Reading the interface between a minibinder and a Magnetococcus protein

The target is an ABC transporter related protein from Magnetococcus, possibly just one domain of it.

Target sequence: MNHTQTLEIDPQAGLSLSGFILPDGHALALRLAPGTCCAIMGPSGSGKSLLLRAICDLDPHTAQVQWQGAWQQQTPAPQWRSRVAYLPAESAWWHDRVGEHFTDSDAAIPLLQALHLEPACLSWSMHRTSSGERQRMAIARLLARQPQLLLLDEPTANLDATRTQLVEQLFNRYRTHHQTTLLWITHDLAQAKRVATQIIELTPGHGFREVQP

The starting design is a minibinder of 92 residues: MRAEEIVRELKAEELREKYGFSDRQIRALAEIAAREEDGEPLGEDVIEYASLRAGIQAKVIYKIYKKLEEEDPALANAFLYNLIRKGREALR

In silico complex, binder last:
Amino acid sequence: MNHTQTLEIDPQAGLSLSGFILPDGHALALRLAPGTCCAIMGPSGSGKSLLLRAICDLDPHTAQVQWQGAWQQQTPAPQWRSRVAYLPAESAWWHDRVGEHFTDSDAAIPLLQALHLEPACLSWSMHRTSSGERQRMAIARLLARQPQLLLLDEPTANLDATRTQLVEQLFNRYRTHHQTTLLWITHDLAQAKRVATQIIELTPGHGFREVQP
Amino acid sequence: MRAEEIVRELKAEELREKYGFSDRQIRALAEIAAREEDGEPLGEDVIEYASLRAGIQAKVIYKIYKKLEEEDPALANAFLYNLIRKGREALR
Repeated sequence: MNHTQTLEIDPQAGLSLSGFILPDGHALALRLAPGTCCAIMGPSGSGKSLLLRAICDLDPHTAQVQWQGAWQQQTPAPQWRSRVAYLPAESAWWHDRVGEHFTDSDAAIPLLQALHLEPACLSWSMHRTSSGERQRMAIARLLARQPQLLLLDEPTANLDATRTQLVEQLFNRYRTHHQTTLLWITHDLAQAKRVATQIIELTPGHGFREVQP
Repeated sequence: MRAEEIVRELKAEELREKYGFSDRQIRALAEIAAREEDGEPLGEDVIEYASLRAGIQAKVIYKIYKKLEEEDPALANAFLYNLIRKGREALR
């Protein structure tokens, strides 16, 4: 295994994935141009979260994953994590105060404000936070790390319509201004059509298919 | 101190007995450790990744790390070093 190879980044290349084995045994291939968003839909158990976990190098897998010309298998894990960020369905909090989970508070403040959270929330105890606040804080934490590829597991599922709109707008602005690429798991077809230019549907027993937005 | 010897002799059994971790969870932590860069301090971002990979609450992982760091910084580093730096043959 060639662990010392330095990989050149090609900003015009996006995500290329092949050979990911879905739970039903079918292989999935996906190409995503930089700066675009692909929505992923399908029933529970169809492999949506397993796909995201493979792309962020969390689980062992046999897929070939490339981001901007760099192969996942040839990229040290900390470097891969700095480029490819994963928002799981439920985010983790291990400190007593909100702000302790943010590496760069200055980068976080405008993101929190865009999500209608006062910067003072960084001083809050985690005990006073609601699930909707924690979700928006998790999104701000994610974006404050300036990732290039975002893997979003139902990022608005526990938010009301107003907060959902704020999150969709923030991700859209981030994507367009930074040429960020998004994979967005959602059960809401209307949302998929609002946020994505490509929709992939996973159908157990039948693999995957691309659906027109 | 020989960090790998301490971790090998104490951590898998301690994780199993004191915290109830399964062999699968211990192996998952060791696999993450094997993929981290050698010689660098661990960032707290690895706490969330380890939690997601192993199915162990992030607070539990953090508490174990902080307890070991307070009692024996060399042992705390060895704990995370072996959980993060290498896949562990001892976990089989």

The site on the target combines nonpolar and aromatic surface, including Leu58, Tyr86, Pro88 and Trp94, with charged residues such as Asp59, Arg81 and Arg141. The binder meets it mainly with its third helix, while its fourth helix rests against the target's Trp94 and His95. All structures and outcomes here are computed rather than measured. Each variant is built from the running best, which at first is the starting design.

Q: Is the variant with Lys11 to Phe, Pro41 to Val and Tyr62 to Phe predicted to be a poorer binder than the running best?

A: No, it is predicted to be a far better one, and all three substitutions carry forward. In the fourth helix, Phe62 lies against the target's Trp94 and His95 as tyrosine did, so the hydroxyl seems dispensable. Binder positions 11 and 41 make no lasting contact before or after, but the binder's Glu40 gains contact with target Pro78 and a salt bridge to target Arg81. No single substitution can take the credit.

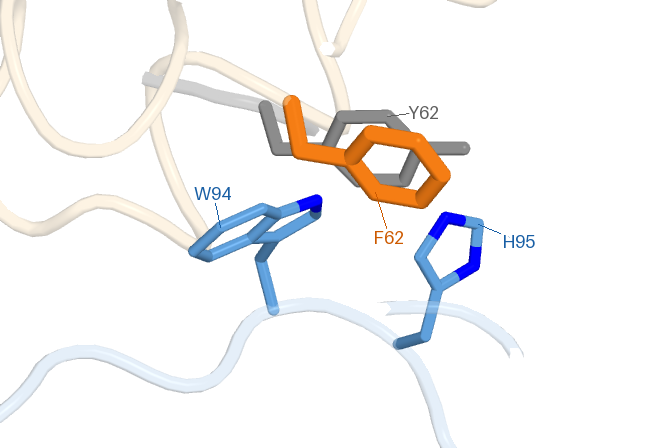
Tyr62 to Phe beside target Trp94 and His95, with the old side chain gray, the new one orange and target residues blue. Throughout, dashed lines are the polar contacts of just the one model drawn; the description keeps to bonds found in a majority of the models.

Q: With Val46 to Trp, Tyr49 to Arg and Arg53 to Lys, does the modelled binder become less sticky toward the target?

A: Yes, much less sticky in the model. Arg49 keeps the tyrosine's packing but brings a positive charge close to target Arg81, a plausible source of repulsion. Also in the third helix, Trp46 finds no steady partner, and Lys53 hydrogen bonds to the backbone of target Leu58 instead of Asp57.

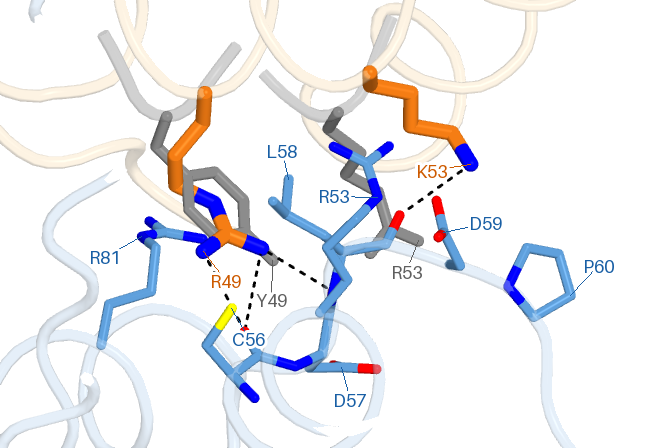
Tyr49 to Arg and Arg53 to Lys, near target Asp57, Leu58 and Arg81.

Q: Does predicted binding rise after Ile47 to Val, Lys59 to Leu and Arg88 to Lys?

A: No, predicted binding falls sharply, and no reliable pose emerges. In the running best, Ile47 and Lys59 lean on target Trp94, while Lys59 and Arg88 pair with target Asp96 and Asp59 respectively. Valine's shorter reach and leucine's lack of charge may undermine these contacts.

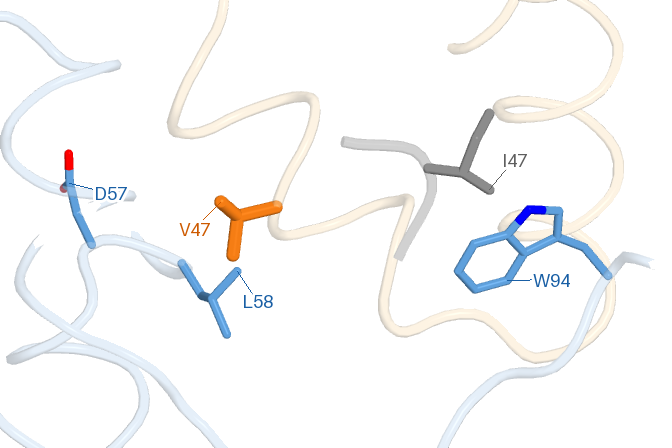
Ile47 to Val, overlaid on the earlier pose, with target Leu58 and Trp94.

Q: What would you expect from Tyr49 to Phe, Lys59 to His and Arg88 to Trp?

A: Expect much weaker binding. Phe49 and His59 keep their packing but lose, respectively, a hydrogen bond to the target's Asp57 backbone and a salt bridge to its Asp96. In a binder loop, Trp88 trades the salt bridge with target Asp59 for contact with Pro60. Packing apparently fails to make up for these polar links.

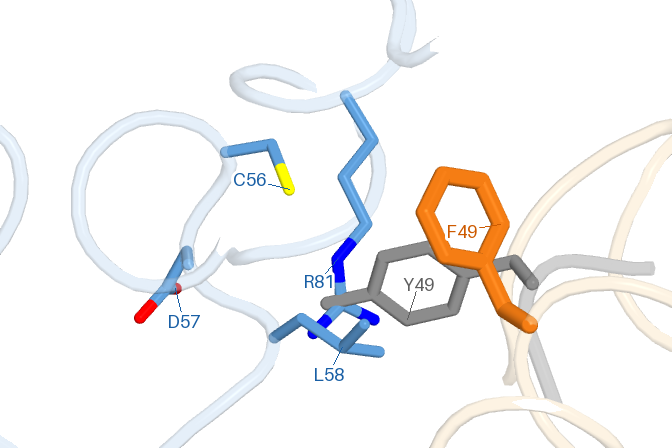
Tyr49 to Phe, with target Asp57, Leu58 and Arg81.

Q: Does the variant with Asp45 to Leu, Ile47 to Val, Glu48 to Asp and Leu52 to Asp bind less well in the model?

A: Yes, it is predicted to bind far less well, and its placement is uncertain. The binder's Leu52 normally nestles against target Leu58, Tyr86 and Pro88. An aspartate there would have to shed water to meet a largely nonpolar surface, one likely cost among four changes to the third helix.

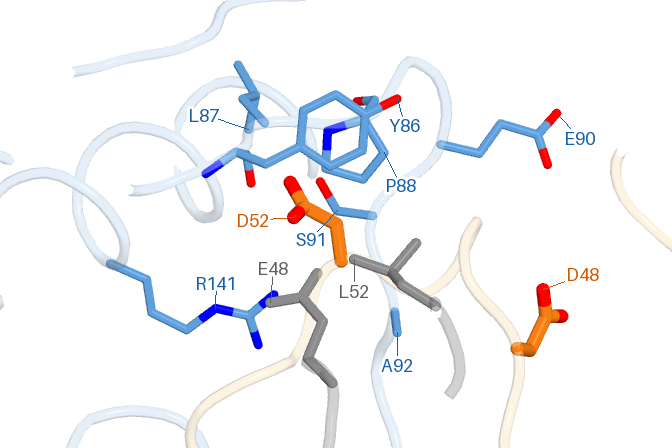
Glu48 to Asp and Leu52 to Asp, overlaid on the earlier pose, with target Tyr86, Pro88 and Arg141.

Q: Suppose you are considering the variant with Glu44 to Lys, Glu48 to Tyr and Tyr49 to Trp. Is it predicted to bind better or worse?

A: Worse; predicted binding drops steeply, with no trustworthy pose to inspect. The binder's Glu48 ordinarily hydrogen bonds to the target's Ala92 backbone and pairs with its Arg141. Tyrosine cannot supply that charge, while lysine reverses the charge facing target His95 and tryptophan adds bulk. Any of these could contribute.

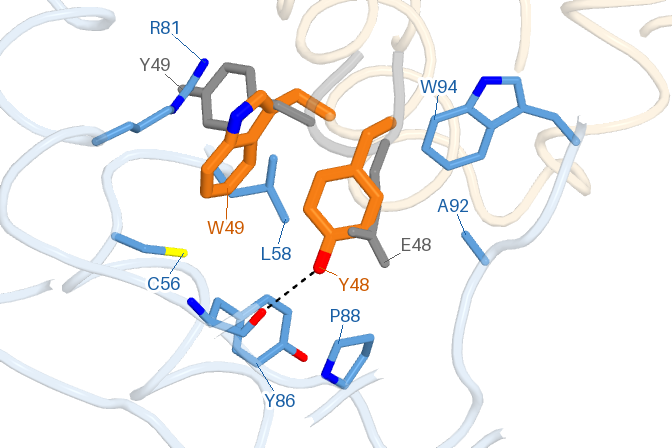
Glu48 to Tyr and Tyr49 to Trp, with target Leu58, Arg81, Ala92 and Trp94.

Q: Is the variant with Tyr49 to Ala, Leu52 to Phe and Arg53 to Asp a poorer predicted binder?

A: Yes, it is predicted to be far poorer, and the model cannot place it reliably. Alanine removes the ring that covers target Leu58 and Arg81, phenylalanine may crowd the leucine's niche, and aspartate may repel the target's Asp57 and Asp59.

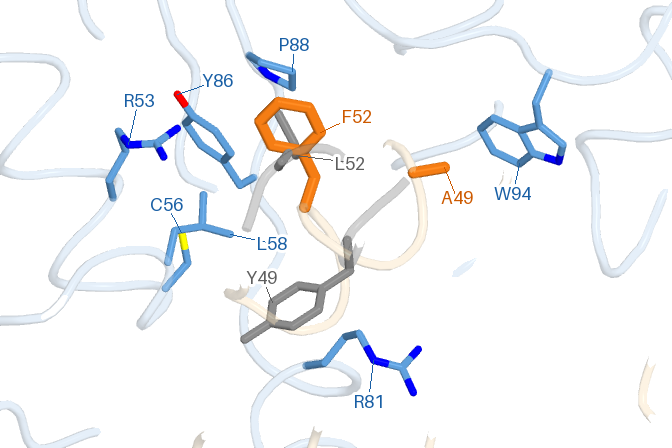
Leu52 to Phe and Tyr49 to Ala, with target Leu58, Arg81, Tyr86 and Pro88.

Q: With Glu40 to Arg, Glu44 to Ser and Glu48 to Met, does the modelled binder become less sticky?

A: Yes, it is computed to be much less sticky, without a dependable pose. The three glutamates engage target Arg81, His95 and Arg141 respectively. Removing them and adding a positive charge probably spoils the match to this arginine-rich surface.

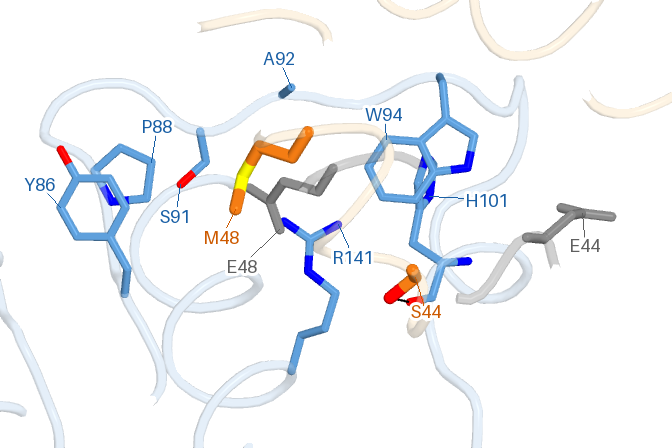
Glu48 to Met and Glu44 to Ser, with target Ala92, Trp94 and Arg141.

Q: Does computed binding rise after Val46 to Phe, Glu48 to Asp, Leu52 to Ile and Lys59 to Met?

A: No, computed binding falls a long way, and the binder shifts position. Asp48 pairs with target Arg141 and Arg145 but loses the backbone bond to Ala92, perhaps because it is shorter. Met59 gives up the salt bridge to target Asp96. Phe46 gains packing on target Arg81 and Ser82, and Ile52 keeps the leucine's packing partners, though not its backbone bond to target Arg53. The individual effects cannot be separated.

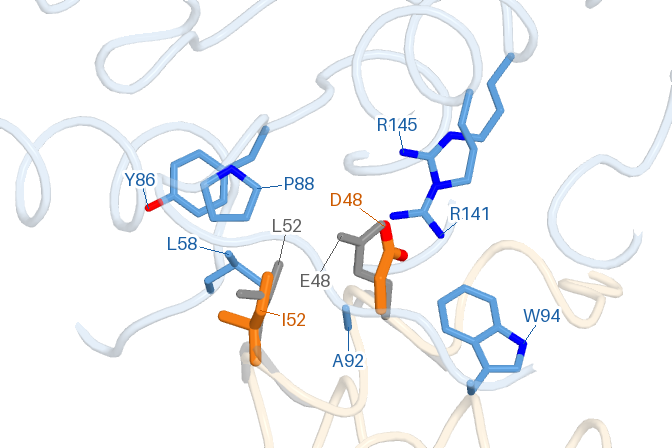
Glu48 to Asp and Leu52 to Ile, with target Tyr86, Pro88, Ala92, Arg141 and Arg145.

Q: What would you expect from Leu42 to Ala, Glu44 to Asp, Leu52 to Val and Arg53 to Tyr?

A: Expect much weaker binding. Three side chains shrink, including those reaching target His95 and the Tyr86 and Pro88 patch, and the arginine bonded to the target's Asp57 backbone disappears. Lost reach is plausible, but the pose is too uncertain to show a cause.

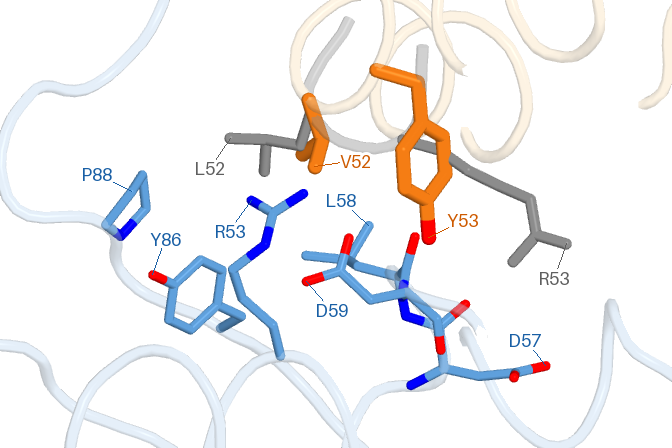
Leu52 to Val and Arg53 to Tyr, overlaid on the earlier pose, with target Asp57, Tyr86 and Pro88.

Q: Does the variant with Leu42 to Tyr, Leu52 to Phe and Phe62 to Trp bind less well in the model?

A: Yes, far less well by prediction, with no convincing placement. Here all three side chains grow. The binder's Leu42 only grazes target Arg81, but its Leu52 and Phe62 already sit against the target, so larger replacements may not fit.

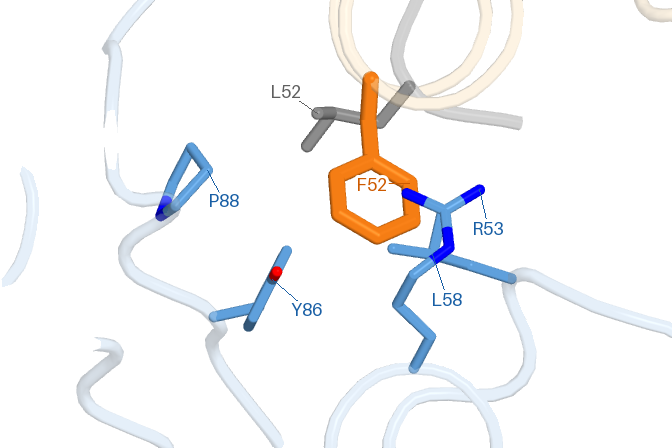
Leu52 to Phe, overlaid on the earlier pose, with target Leu58, Tyr86 and Pro88.

Q: Before ordering the variant with Glu40 to Gln, Tyr49 to Met and Arg88 to Glu, would you predict better or worse binding?

A: Worse; predicted binding drops, though less severely than in the preceding variants. Gln40 still touches target Pro78, and Met49 still covers target Leu58 and Arg81. However, the binder's loop salt bridges to target Arg81 and Asp59 vanish, as does the tyrosine's hydrogen bond. Retained packing and a new salt bridge from binder Arg53 to target Asp59 may soften the loss.

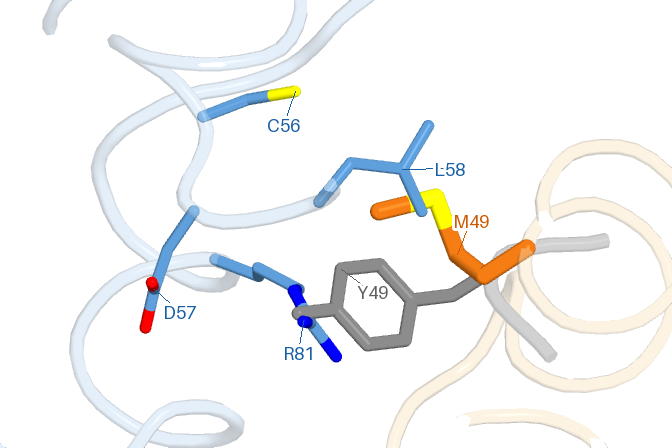
Tyr49 to Met, with target Asp57, Leu58 and Arg81.

Q: Is the variant with Glu40 to Leu, Asp45 to Glu, Val46 to Thr and Leu52 to Ile a poorer predicted binder?

A: No, it is predicted to be better, and it becomes the running best with all four substitutions. Where Asp45 only brushed target Arg145, Glu45 lies against it and forms a salt bridge, suggesting that the extra carbon supplies useful reach. Ile52 holds target Tyr86 and Pro88 while releasing Leu58. Leu40 loses the salt bridge to target Arg81, and Thr46 makes no lasting contact.

Elsewhere, the binder's Leu42 settles on target Pro78 and its Glu44 gains a hydrogen bond to target Trp94. The bonds to the target's Asp57 backbone and the salt bridge from binder Arg88 are lost, so these seem not to be essential. The gain belongs to the combination, especially as Ile52 also appears in an earlier losing variant.

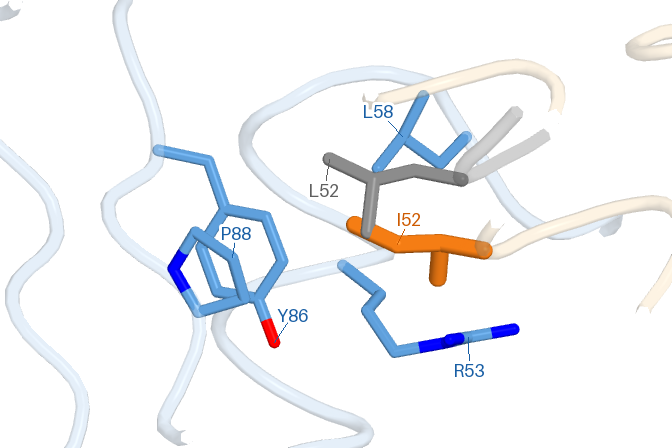
Leu52 to Ile, with target Leu58, Tyr86 and Pro88.

Q: With Glu45 to Asn, Lys59 to Arg and Tyr81 to Arg, does the modelled binder become less sticky?

A: Yes, much less sticky in the model. Neutral Asn45 touches target Arg145 without a salt bridge. Arg59 keeps the pairing with target Asp96 but no longer rests on Trp94, so preserving charge preserves only part of the lysine's role. In the binder's fifth helix, the new Arg81 loses the tyrosine's contact with target Pro78. All three losses may matter.

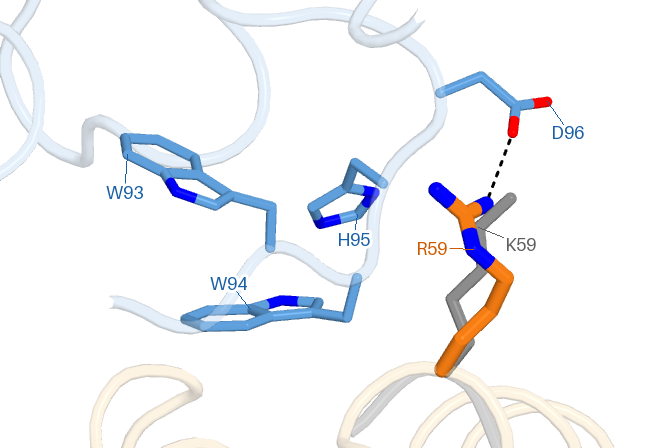
Lys59 to Arg, with target Trp94 and Asp96.

Q: Does predicted binding rise after Glu48 to Asp, Ala58 to Gly and Phe62 to Val?

A: No, predicted binding falls sharply, leaving no reliable pose. All three original residues press against target Trp94, and each replacement is smaller, which probably erodes the packing around that ring. Glycine may also loosen the fourth helix.

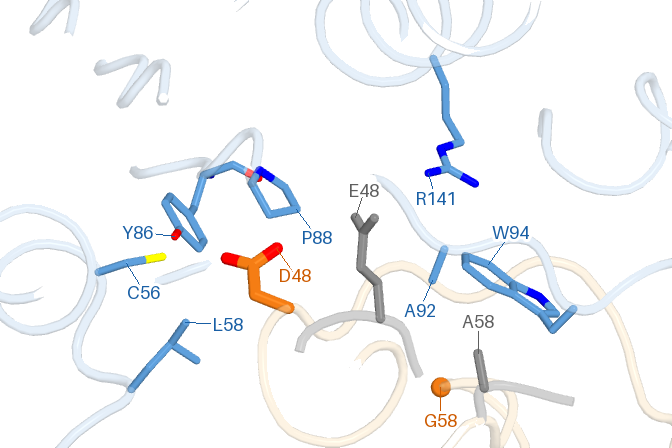
Glu48 to Asp and Ala58 to Gly, overlaid on the earlier pose, with target Ala92, Trp94 and Arg141.

Q: What would you expect from Val41 to Trp, Glu44 to Val, Ile52 to Asp and Arg53 to Leu?

A: Expect far weaker binding. Val44 cannot make the glutamate's hydrogen bonds to target Trp94 and His95. Asp52 loses contact with target Tyr86, again suggesting that an acid suits this patch poorly. Leu53 forfeits the arginine's current links to the target, a backbone bond at Leu58 and a salt bridge at Asp59. Trp41, like the valine, merely skims target Pro78.

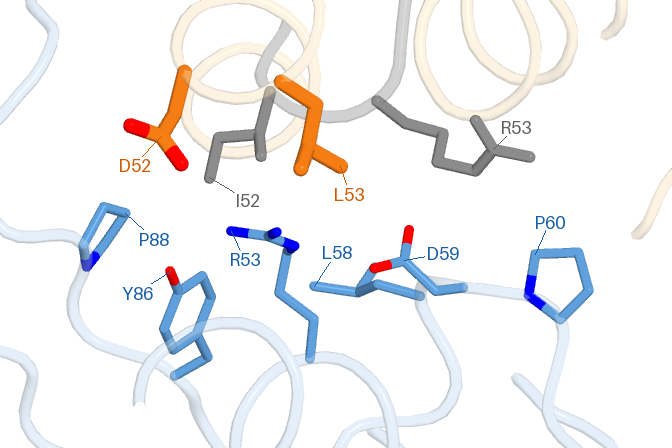
Ile52 to Asp and Arg53 to Leu, with target Leu58, Asp59, Tyr86 and Pro88.

Q: Does the variant with Leu40 to Val, Leu42 to Arg, Ile52 to Val and Lys59 to Arg bind less well in the model?

A: Yes, it is predicted to bind far less well. Val40 meets target Pro78, and Val52 retains target Tyr86 and Pro88. Arg42, however, puts a positive charge near target Arg145, which may explain why the binder's Glu45 loses its salt bridge there. Once more, Arg59 pairs with target Asp96 but leaves Trp94.

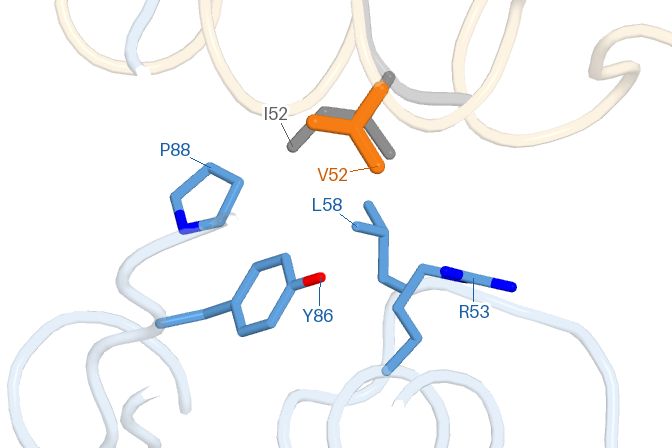
Ile52 to Val, with target Tyr86 and Pro88.

Q: If you are weighing the variant with Glu44 to Ser, Ile52 to Tyr and Arg53 to Ile, should you predict better or worse binding?

A: Worse; predicted binding drops greatly. Ser44 hydrogen bonds to target Thr103 instead of Trp94 and His95. Ile53 touches target Leu58 but makes neither of the arginine's polar links. Tyr52 still meets target Tyr86 and Pro88, so the lost polar contacts offer the more visible explanation, although its bulk could also count.

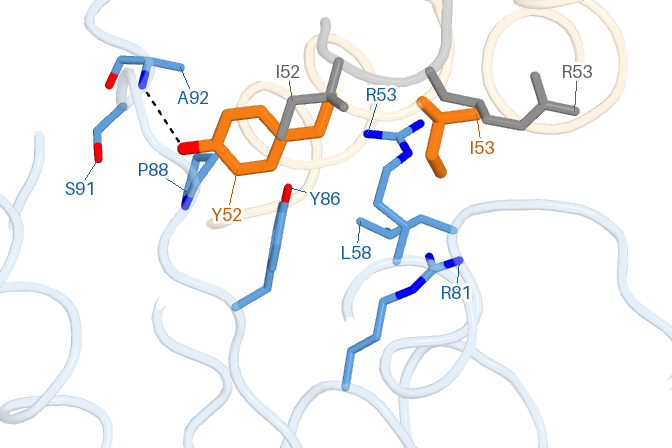
Ile52 to Tyr and Arg53 to Ile, with target Leu58, Tyr86 and Pro88.

The overall best design carries Lys11 to Phe, Glu40 to Leu, Pro41 to Val, Asp45 to Glu, Val46 to Thr, Leu52 to Ile and Tyr62 to Phe. It is predicted to bind far better than the starting design, with a confidently modelled interface.

Final sequence: MRAEEIVRELFAEELREKYGFSDRQIRALAEIAAREEDGLVLGEETIEYASIRAGIQAKVIFKIYKKLEEEDPALANAFLYNLIRKGREALR

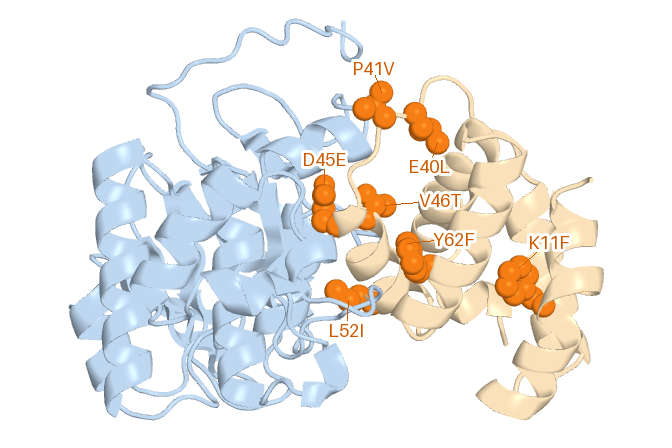
The whole final complex, with the target pale blue, the binder pale orange and side chains that differ from the start as orange spheres.

Because every variant combines substitutions, what this target wants at any one position is an inference. The predictions favor glutamates along the binder's third helix: Glu44 for hydrogen bonds to target Trp94 and His95, Glu45 for target Arg145, and Glu48 for target Arg141 and the Ala92 backbone. Further along, they favor Tyr49 against target Leu58, Arg81 and Tyr86, a medium aliphatic residue such as isoleucine or leucine at 52 against target Tyr86 and Pro88, and arginine at 53 for target Asp59.

They also favor surrounding target Trp94 with the binder's Ile47, Ala58, Lys59 and Phe62, where lysine both lies on the ring and reaches target Asp96. The binder's Leu42 and Tyr81 add nonpolar contact with target Pro78, as its Ile84 does with target Arg81.

The predictions argue against positive charges near the target's Arg81 and Arg145, against shortening or neutralizing the third helix's interface glutamates, and against acidic or aromatic residues at binder position 52. They likewise disfavor thinning the packing around target Trp94, or giving binder position 59 a side chain that does only one of lysine's two jobs.